User: The target is the Rho-binding antiterminator from Serratia proteamaculans.

Target sequence: MNRYQPINCDLHDFLEIACLYGYRLDVELVNGQRFQATALTIQTLANEGEFIYFDNQQVCRLDHLSAITPKERDALFGRIALTE

Starting nanobody, numbered sequentially along the chain: QVQLVESGGGLVQAGDSLRLSCAASGRTDDLLTSGWFRQALGKEREFVAVIDWIFGNKYYTDSVKGRFTISRDNAKNTVYLQMNSLKPEDTAVYYCARTMLLIISPNVSENDFGYWGQGTQVTVSS

Structure prediction before any mutation:
């Protein structure tokens, strides 16, 4: 059950945009944890899945994200639900 | 339902060793990092050590480096903290914790962790 399940391509694109513009995100995890951090990059770790790296030196597997919301008023998107 | 149960605490003399254990039950497949925190009387709870379940990377707070070792046993779903050369300032309640996050630095906050044990007392007398 620890195997990565790839997320929807459109949702992946929002995460890439967040990394490109360096958005500070409200991050919601599937287990109810929440935090704020700036998106840095997404990396694929062989045989482990895809991970987003944050400026607080936390790393989150993409399928553990429940939602992201950029804090910038002029962000290209609002709250995006990633579960489904 | 995830449950974390610490054991191995007690009263020891300065210079002694103790080994703490944290047994996990329930669905822990997505909980990628385990850690130990401690809270001394009158102080805030502080990070002690973390280990991840993917790569086995370990990080420690500076005051315990070289004396404490965190380890894991995948078959028993158990995390250990081997505490050597104990000092009176190590006296605290020690908590086991787990999180979905993969932690890649010693910059660790208790707010990163969503699952906690009840704690076990370690008392080091001089």
């Amino acid at each position: 059950m620890n195997r990565y399940q790839p997320i929807n391509c459109d949702l992946h694109d929002f995460l890439e945009i967040a990394c490109l513009y360096g958005y500070r995100l409200d991050v919601e995890l599937v287990n109810g944890q929440r935090f704020q951090a700036t998106a840095l990059t997404i990396q694929t770790l062989a045989n482990e899945g895809e991970f987003i790296y944050f400026d607080n030196q936390q790393v989150c597997r993409l399928d553990h994200l429940s939602a992201i919301t950029p804090k910038e008023r002029d962000a290209l998107f609002g709250r995006i639900a990633l579960t489904e | 339902q995830v449950q974390l149960v610490e054991s191995g605490g007690g009263l020891v003399q300065a210079g002694d060793s103790l080994r703490l254990s944290c047994a996990a039950s329930g669905r822990t497949d997505d909980l990628l990092t385990s850690g130990w925190f401690r809270q001394a009387l009158g102080k805030e709870r502080e990070f002690v050590a973390v280990i991840d379940w993917i790569f086995g990377n370990k990080y420690y707070t500076d005051s315990v480096k070289g004396r404490f070792t965190i380890s894991r046993d995948n078959a028993k779903n158990t995390v250990y903290l081997q505490m050597n050369s104990l000092k009176p300032e190590d006296t605290a309640v020690y908590y086991c914790a787990r999180t979905m996050l993969l932690i890649i630095s010693p910059n660790v906050s208790e707010n990163d962790f969503g699952y906690w044990g009840q704690g076990t007392q370690v008392t080091v007398s001089s």

Model: All structures and outcomes here come from computational prediction, not measurement.

User: What happens with the binder edits Ser105 to Asp and Asn107 to Val, in CDR3?

Model: Ser105 hydrogen-bonds to target Gln57, while Asn107 grazes Asn56 and Gln58. Computed binding goes down, so the starting design remains the reference. Asp105 touches Gln57 without that bond, a possible cause, and Val107 makes no lasting contact.

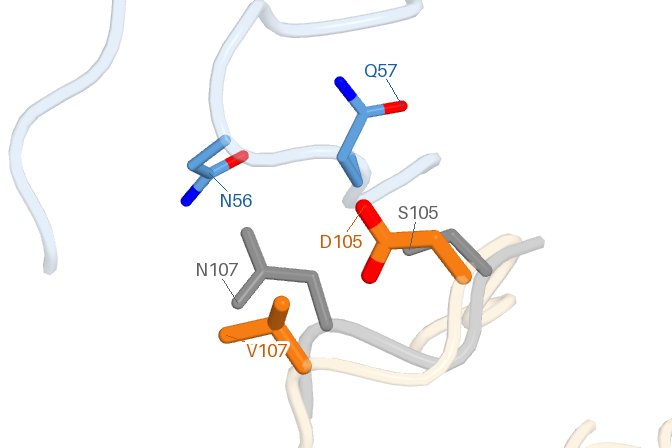
Ser105 to Asp and Asn107 to Val near Asn56 and Gln57, with old side chains gray, new ones orange and target residues blue. The close-ups each come from a single predicted structure, whose polar contacts are dashed; only those that persist from model to model count as bonds in the text.

User: And Leu32 to Phe, Ile103 to Met and Phe113 to Ser?

Model: Leu32, in CDR1, rests on target His64; the other two only brush Gln58 and Gln33, respectively. Computed binding is essentially unchanged, and the reference stays. Phe32 adds contact with Arg61, perhaps offsetting losses elsewhere, including binder Asp30's salt bridge to that arginine.

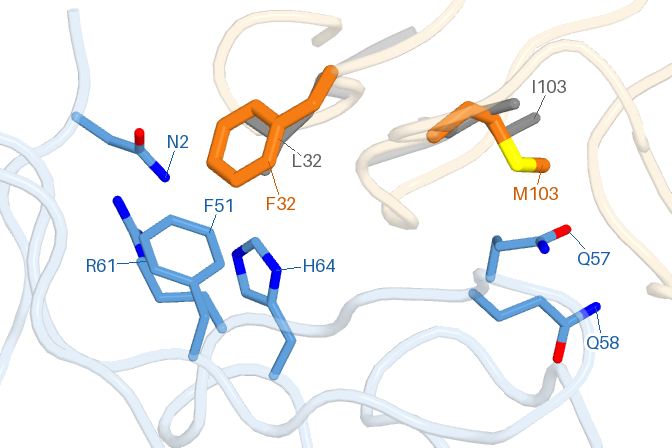
Leu32 to Phe and Ile103 to Met, with target Gln57, Arg61 and His64.

User: What about Asp30 to Asn, Leu102 to Val and Ile104 to Thr?

Model: Asp30 pairs with target Arg61 and hydrogen-bonds to His64. Leu102 bonds backbone to backbone with Val59, and Ile104 lies against Tyr53, Gln57 and Val59. The candidate is computed to be unfavorable and is dropped. Val102 keeps its contacts, but neutral Asn30 touches only Asn2, and Thr104 trades packing for hydrogen bonds to Gln57. Either change could be responsible.

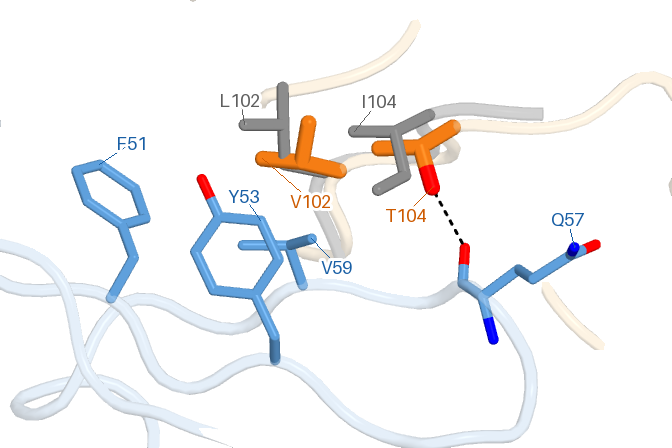
Leu102 to Val and Ile104 to Thr, with target Tyr53, Gln57 and Val59.

User: Phe55 to His with Leu102 to Asn?

Model: Phe55, in CDR2, leans on target Leu45, and Leu102 on Val59. Computed binding falls sharply. No reliable pose emerges, possibly because both edits put polar groups against hydrophobic strand residues.

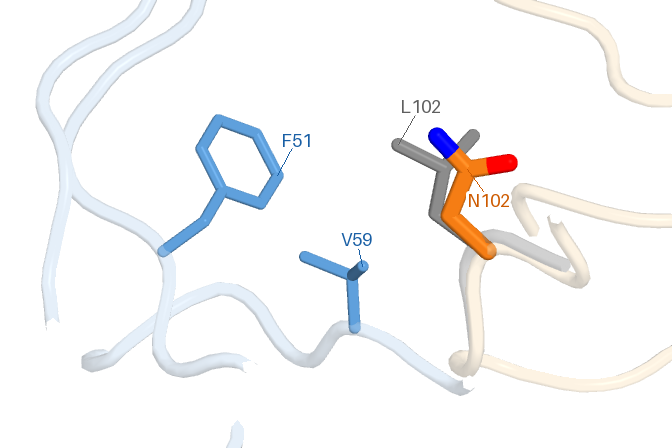
Leu102 to Asn, with target Phe51 and Val59.

User: How do Asp29 to Ser and Tyr115 to Asn fare?

Model: Asp29 touches target Met1 and Asn2; Tyr115 skims Asn31. The pair is computed to be unfavorable. Ser29 gains hydrogen bonds to Asn2, but Asn115 has no stable contact, and binder Leu101 leaves target Phe35 and Cys60. That lost packing may outweigh the new bonds.

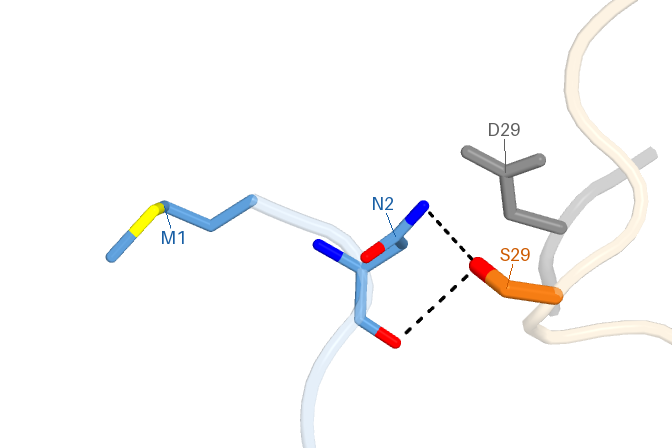
Asp29 to Ser, with target Met1 and Asn2.

User: Asp30 to His and Ile54 to Asp?

Model: Asp30 holds target Arg61 and His64, while Ile54 sits against Glu48 and Phe51. Computed binding goes far down, leaving no dependable pose. Plausibly, one edit removes an attraction to Arg61 while the other adds repulsion from Glu48.

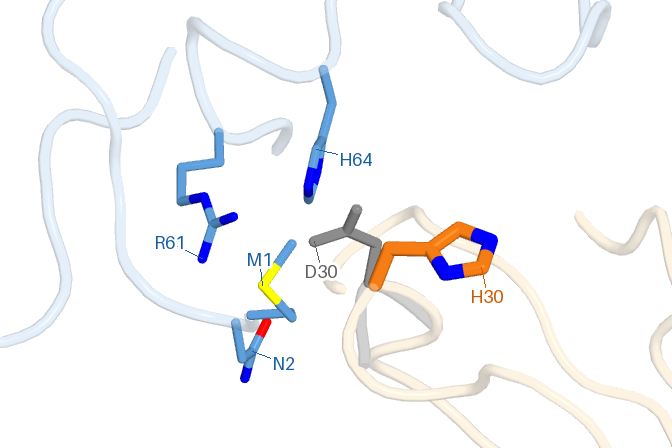
Asp30 to His laid onto the reference pose, with target Arg61 and His64.

User: Leu32 to Tyr and Asp112 to Tyr?

Model: Leu32 contacts target His64. Asp112 hydrogen-bonds to Gln58 and, through a backbone bond, to Gln33. Computed binding goes up greatly, and this candidate becomes the reference. Tyr32 packs against Phe51 and Arg61 and hydrogen-bonds to Glu48 and Arg61, so a ring with a polar tip seems to suit this mixed patch. Tyr112 keeps the Gln33 bond and adds one to Asn56, and may also contribute.

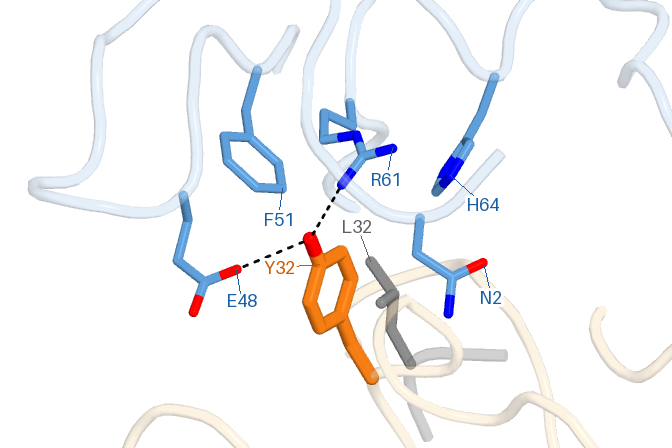
Leu32 to Tyr, with target Glu48, Phe51, Arg61 and His64.

User: From there, Tyr32 to Leu and Leu101 to Ile?

Model: Tyr32 has the contacts just described, and Leu101 nestles among target Leu29, Phe35 and Cys60. Computed binding drops, so both stay as they were. Leu32 loses the hydrogen bonds, and Ile101 keeps Leu29 but exchanges Phe35 and Cys60 for Gln58. Both losses may count.

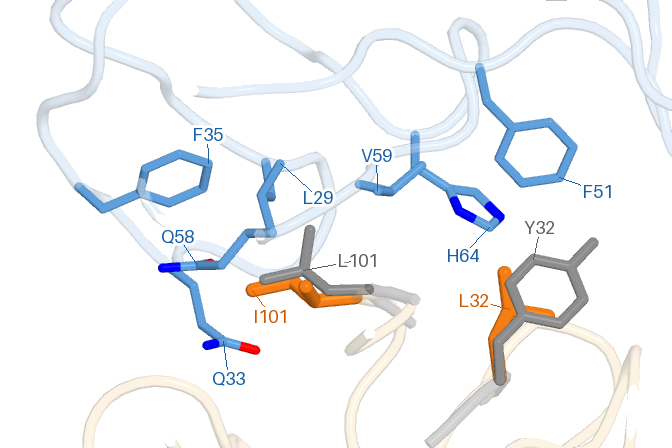
Leu101 to Ile and Tyr32 to Leu, with target Leu29, Phe35 and Phe51.

User: Asp30 to Asn with Thr99 to Val?

Model: Asp30 still engages target Arg61 and His64, and Thr99 hardly reaches Gln33. This is computed to be strongly unfavorable, with no trustworthy pose. The missing charge is a suspect, though Asn30 kept a pose in an earlier candidate, so Val99 may matter too.

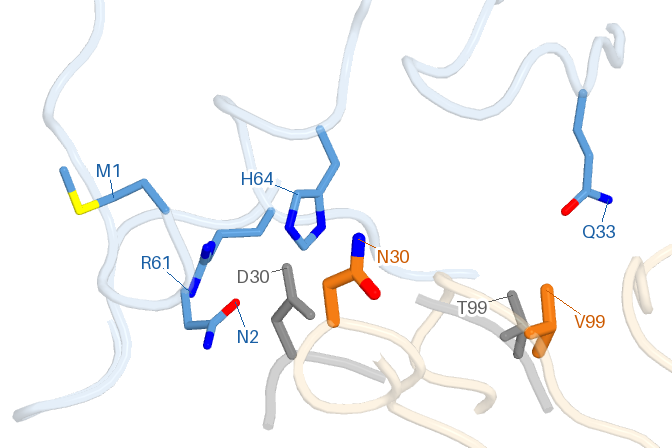
Asp30 to Asn and Thr99 to Val, with target Gln33, Arg61 and His64.

User: Asp30 to Leu, Ile104 to Asp and Tyr112 to Met?

Model: Asp30 pairs with target Arg61; Ile104 contacts Tyr53, Gln57 and Val59; Tyr112 contacts Gln33, Asn56 and Gln58. Computed binding declines steeply, and the pose is uncertain. Removing a salt bridge while placing charge on a hydrophobic surface could explain it.

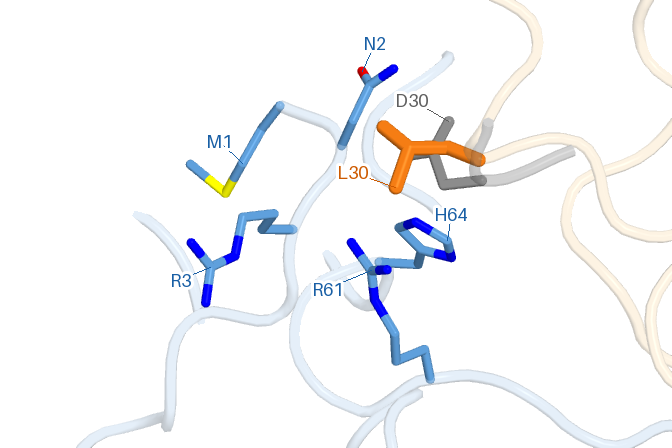
Asp30 to Leu laid onto the reference pose, with target Arg61 and His64.

User: Ile54 to Thr, Leu102 to Ser and Phe113 to Ile?

Model: These touch target Glu48, Val59 and, faintly, Gln33, respectively. The set is computed to be very unfavorable. Thr54 shifts to Phe51, and Ile113 stays peripheral. Ser102 keeps the backbone bond to Val59 but not the packing, suggesting that the bond alone is insufficient. The binder's Asp30 also loses its salt bridge, and Tyr32 its hold on target Glu48 and Phe51.

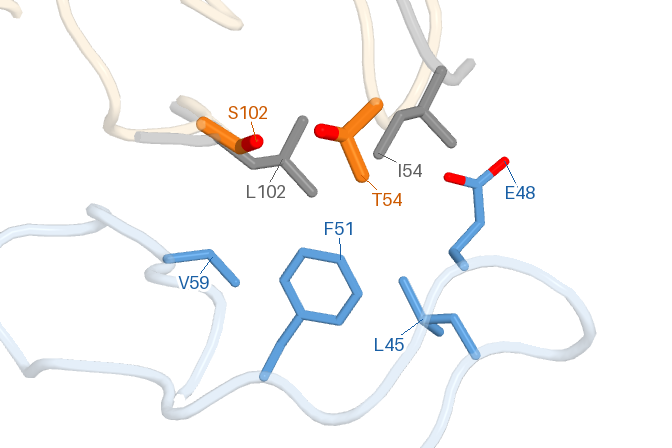
Leu102 to Ser and Ile54 to Thr, with target Glu48, Phe51 and Val59.

User: Asp30 to Ser, Thr99 to Arg and Ile103 to Ser?

Model: Asp30 binds target Arg61 and His64, while the others just graze Gln33 and Gln57, respectively. Computed binding plunges. Without a credible pose, contacts cannot explain it, though the lost charge and the bulky arginine are possibilities.

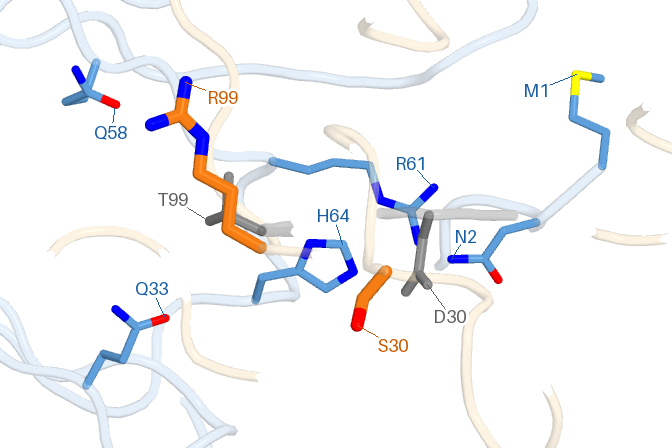
Asp30 to Ser and Thr99 to Arg, with target Gln33, Arg61 and His64.

User: Ile104 to Leu and Tyr112 to Asp?

Model: Ile104 lies on target Tyr53, Gln57 and Val59, and Tyr112 bonds to Gln33 and Asn56. Computed binding goes up, making this the reference. Leu104 keeps the backbone bond to Gln57 and contact with Val59, while Asp112 restores the hydrogen bond to Gln58. Either may help. Since Tyr112 proves dispensable, Tyr32 probably drove the earlier gain.

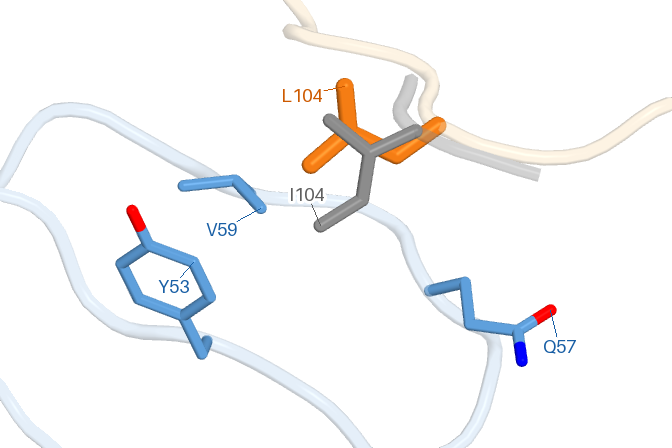
Ile104 to Leu, with target Tyr53, Gln57 and Val59.

User: Leu102 to Ile, Asn111 to Ser and Phe113 to Met?

Model: Leu102 meets target Val59, Asn111 has a backbone bond with Gln33, and Phe113 brushes Gln33. The candidate is computed to be favorable and takes over as the reference. Ile102 holds Val59 and also reaches Phe51, while the other positions keep their contacts. The branched side chain may fit that hydrophobic surface better, though no edit is tested alone.

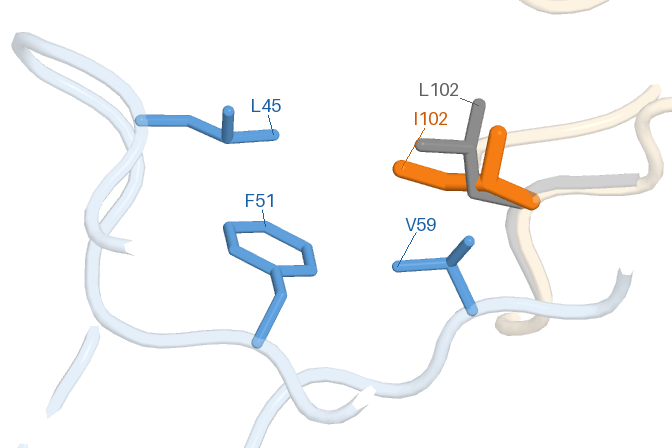
Leu102 to Ile, with target Leu45, Phe51 and Val59.

User: Ile54 to Glu and Thr99 to His?

Model: Ile54 rests against target Glu48, and Thr99 is at the fringe of Gln33. Down goes computed binding, and the reference holds. His99 gains a hydrogen bond to Gln33, but Glu54 brings negative charge close to Glu48, which likely repels it.

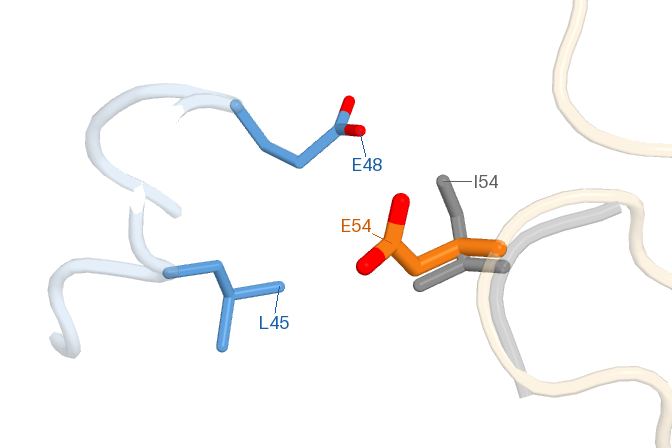
Ile54 to Glu, with target Leu45 and Glu48.

User: Asp30 to Gly, Ile102 to Pro and Ser105 to Thr?

Model: Asp30 pairs with target Arg61, Ile102 contacts Phe51 and Val59, and Ser105 touches Gln57. The combination is computed to be highly unfavorable, with no clear pose. Glycine cannot form the salt bridge, and proline lacks a backbone NH, which may disrupt pairing with Val59.

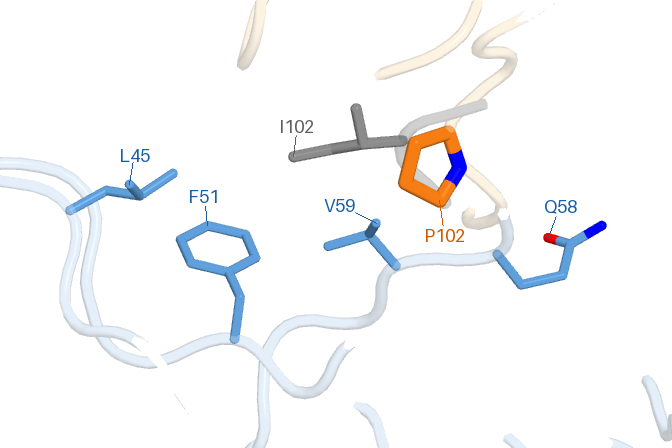
Ile102 to Pro, with target Phe51 and Val59.

User: Tyr32 to Phe and Leu104 to Ile?

Model: Tyr32 hydrogen-bonds to target Glu48 and Arg61, and Leu104 lies along Gln57. Computed binding goes down, so neither edit is kept. Ile104 retains Gln57 and adds Val59. Phe32 still packs against Phe51 and Arg61, but the hydrogen bonds vanish, as does binder Asp30's salt bridge. The hydroxyl probably matters, although Ile104 may share the cost.

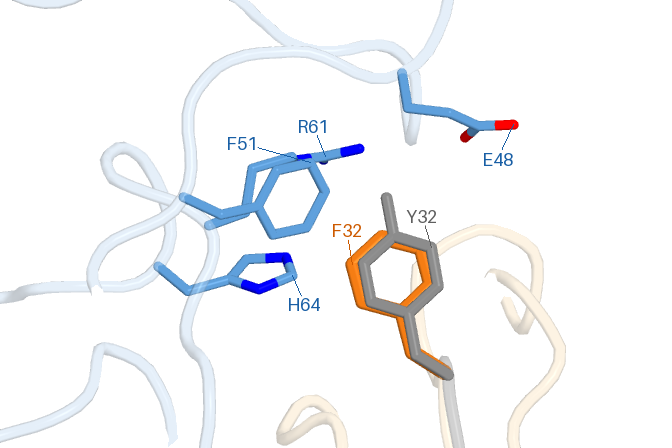
Tyr32 to Phe, with target Glu48, Phe51, Arg61 and His64.

User: Which design is best overall, and what does this target want?

Model: The reference carrying Tyr32, Ile102, Leu104, Ser111 and Met113 is best, with computed binding far above the start and a confidently predicted interface.

Its sequence: QVQLVESGGGLVQAGDSLRLSCAASGRTDDLYTSGWFRQALGKEREFVAVIDWIFGNKYYTDSVKGRFTISRDNAKNTVYLQMNSLKPEDTAVYYCARTMLIILSPNVSESDMGYWGQGTQVTVSS

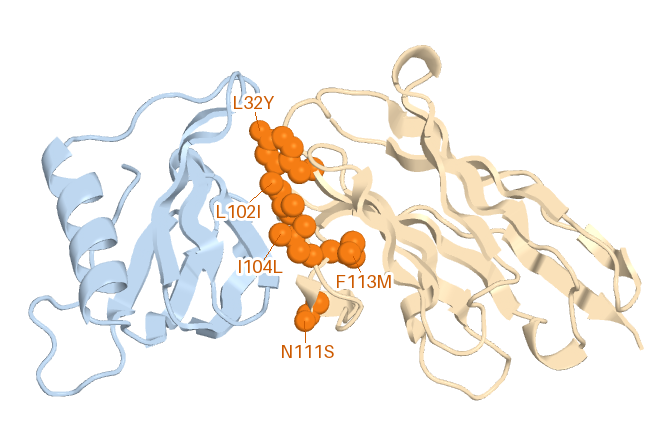
The final complex, target pale blue and binder pale orange, with side chains that differ from the start as orange spheres.

In CDR1, the predictions favor Asp30 against target Arg61 and His64, and Tyr32 bridging Glu48, Phe51 and Arg61. In CDR2, they favor hydrophobic Ile54 and Phe55 against Glu48 and Leu45.

In CDR3, they favor hydrophobic side chains along the target's strands: Leu101 among Leu29, Phe35 and Cys60, Ile102 on Phe51 and Val59, and Leu104 beside Gln57, the last two also pairing backbone to backbone. Binder Met100, never varied, covers target Leu29 to Asn31 and His64, while Ser111 and Asp112 supply hydrogen bonds around Gln33 and Gln58.

Although every candidate combines edits, the predictions argue against replacing binder Asp30, putting an acid at 54, proline at 102, or polar side chains at 102 and 104.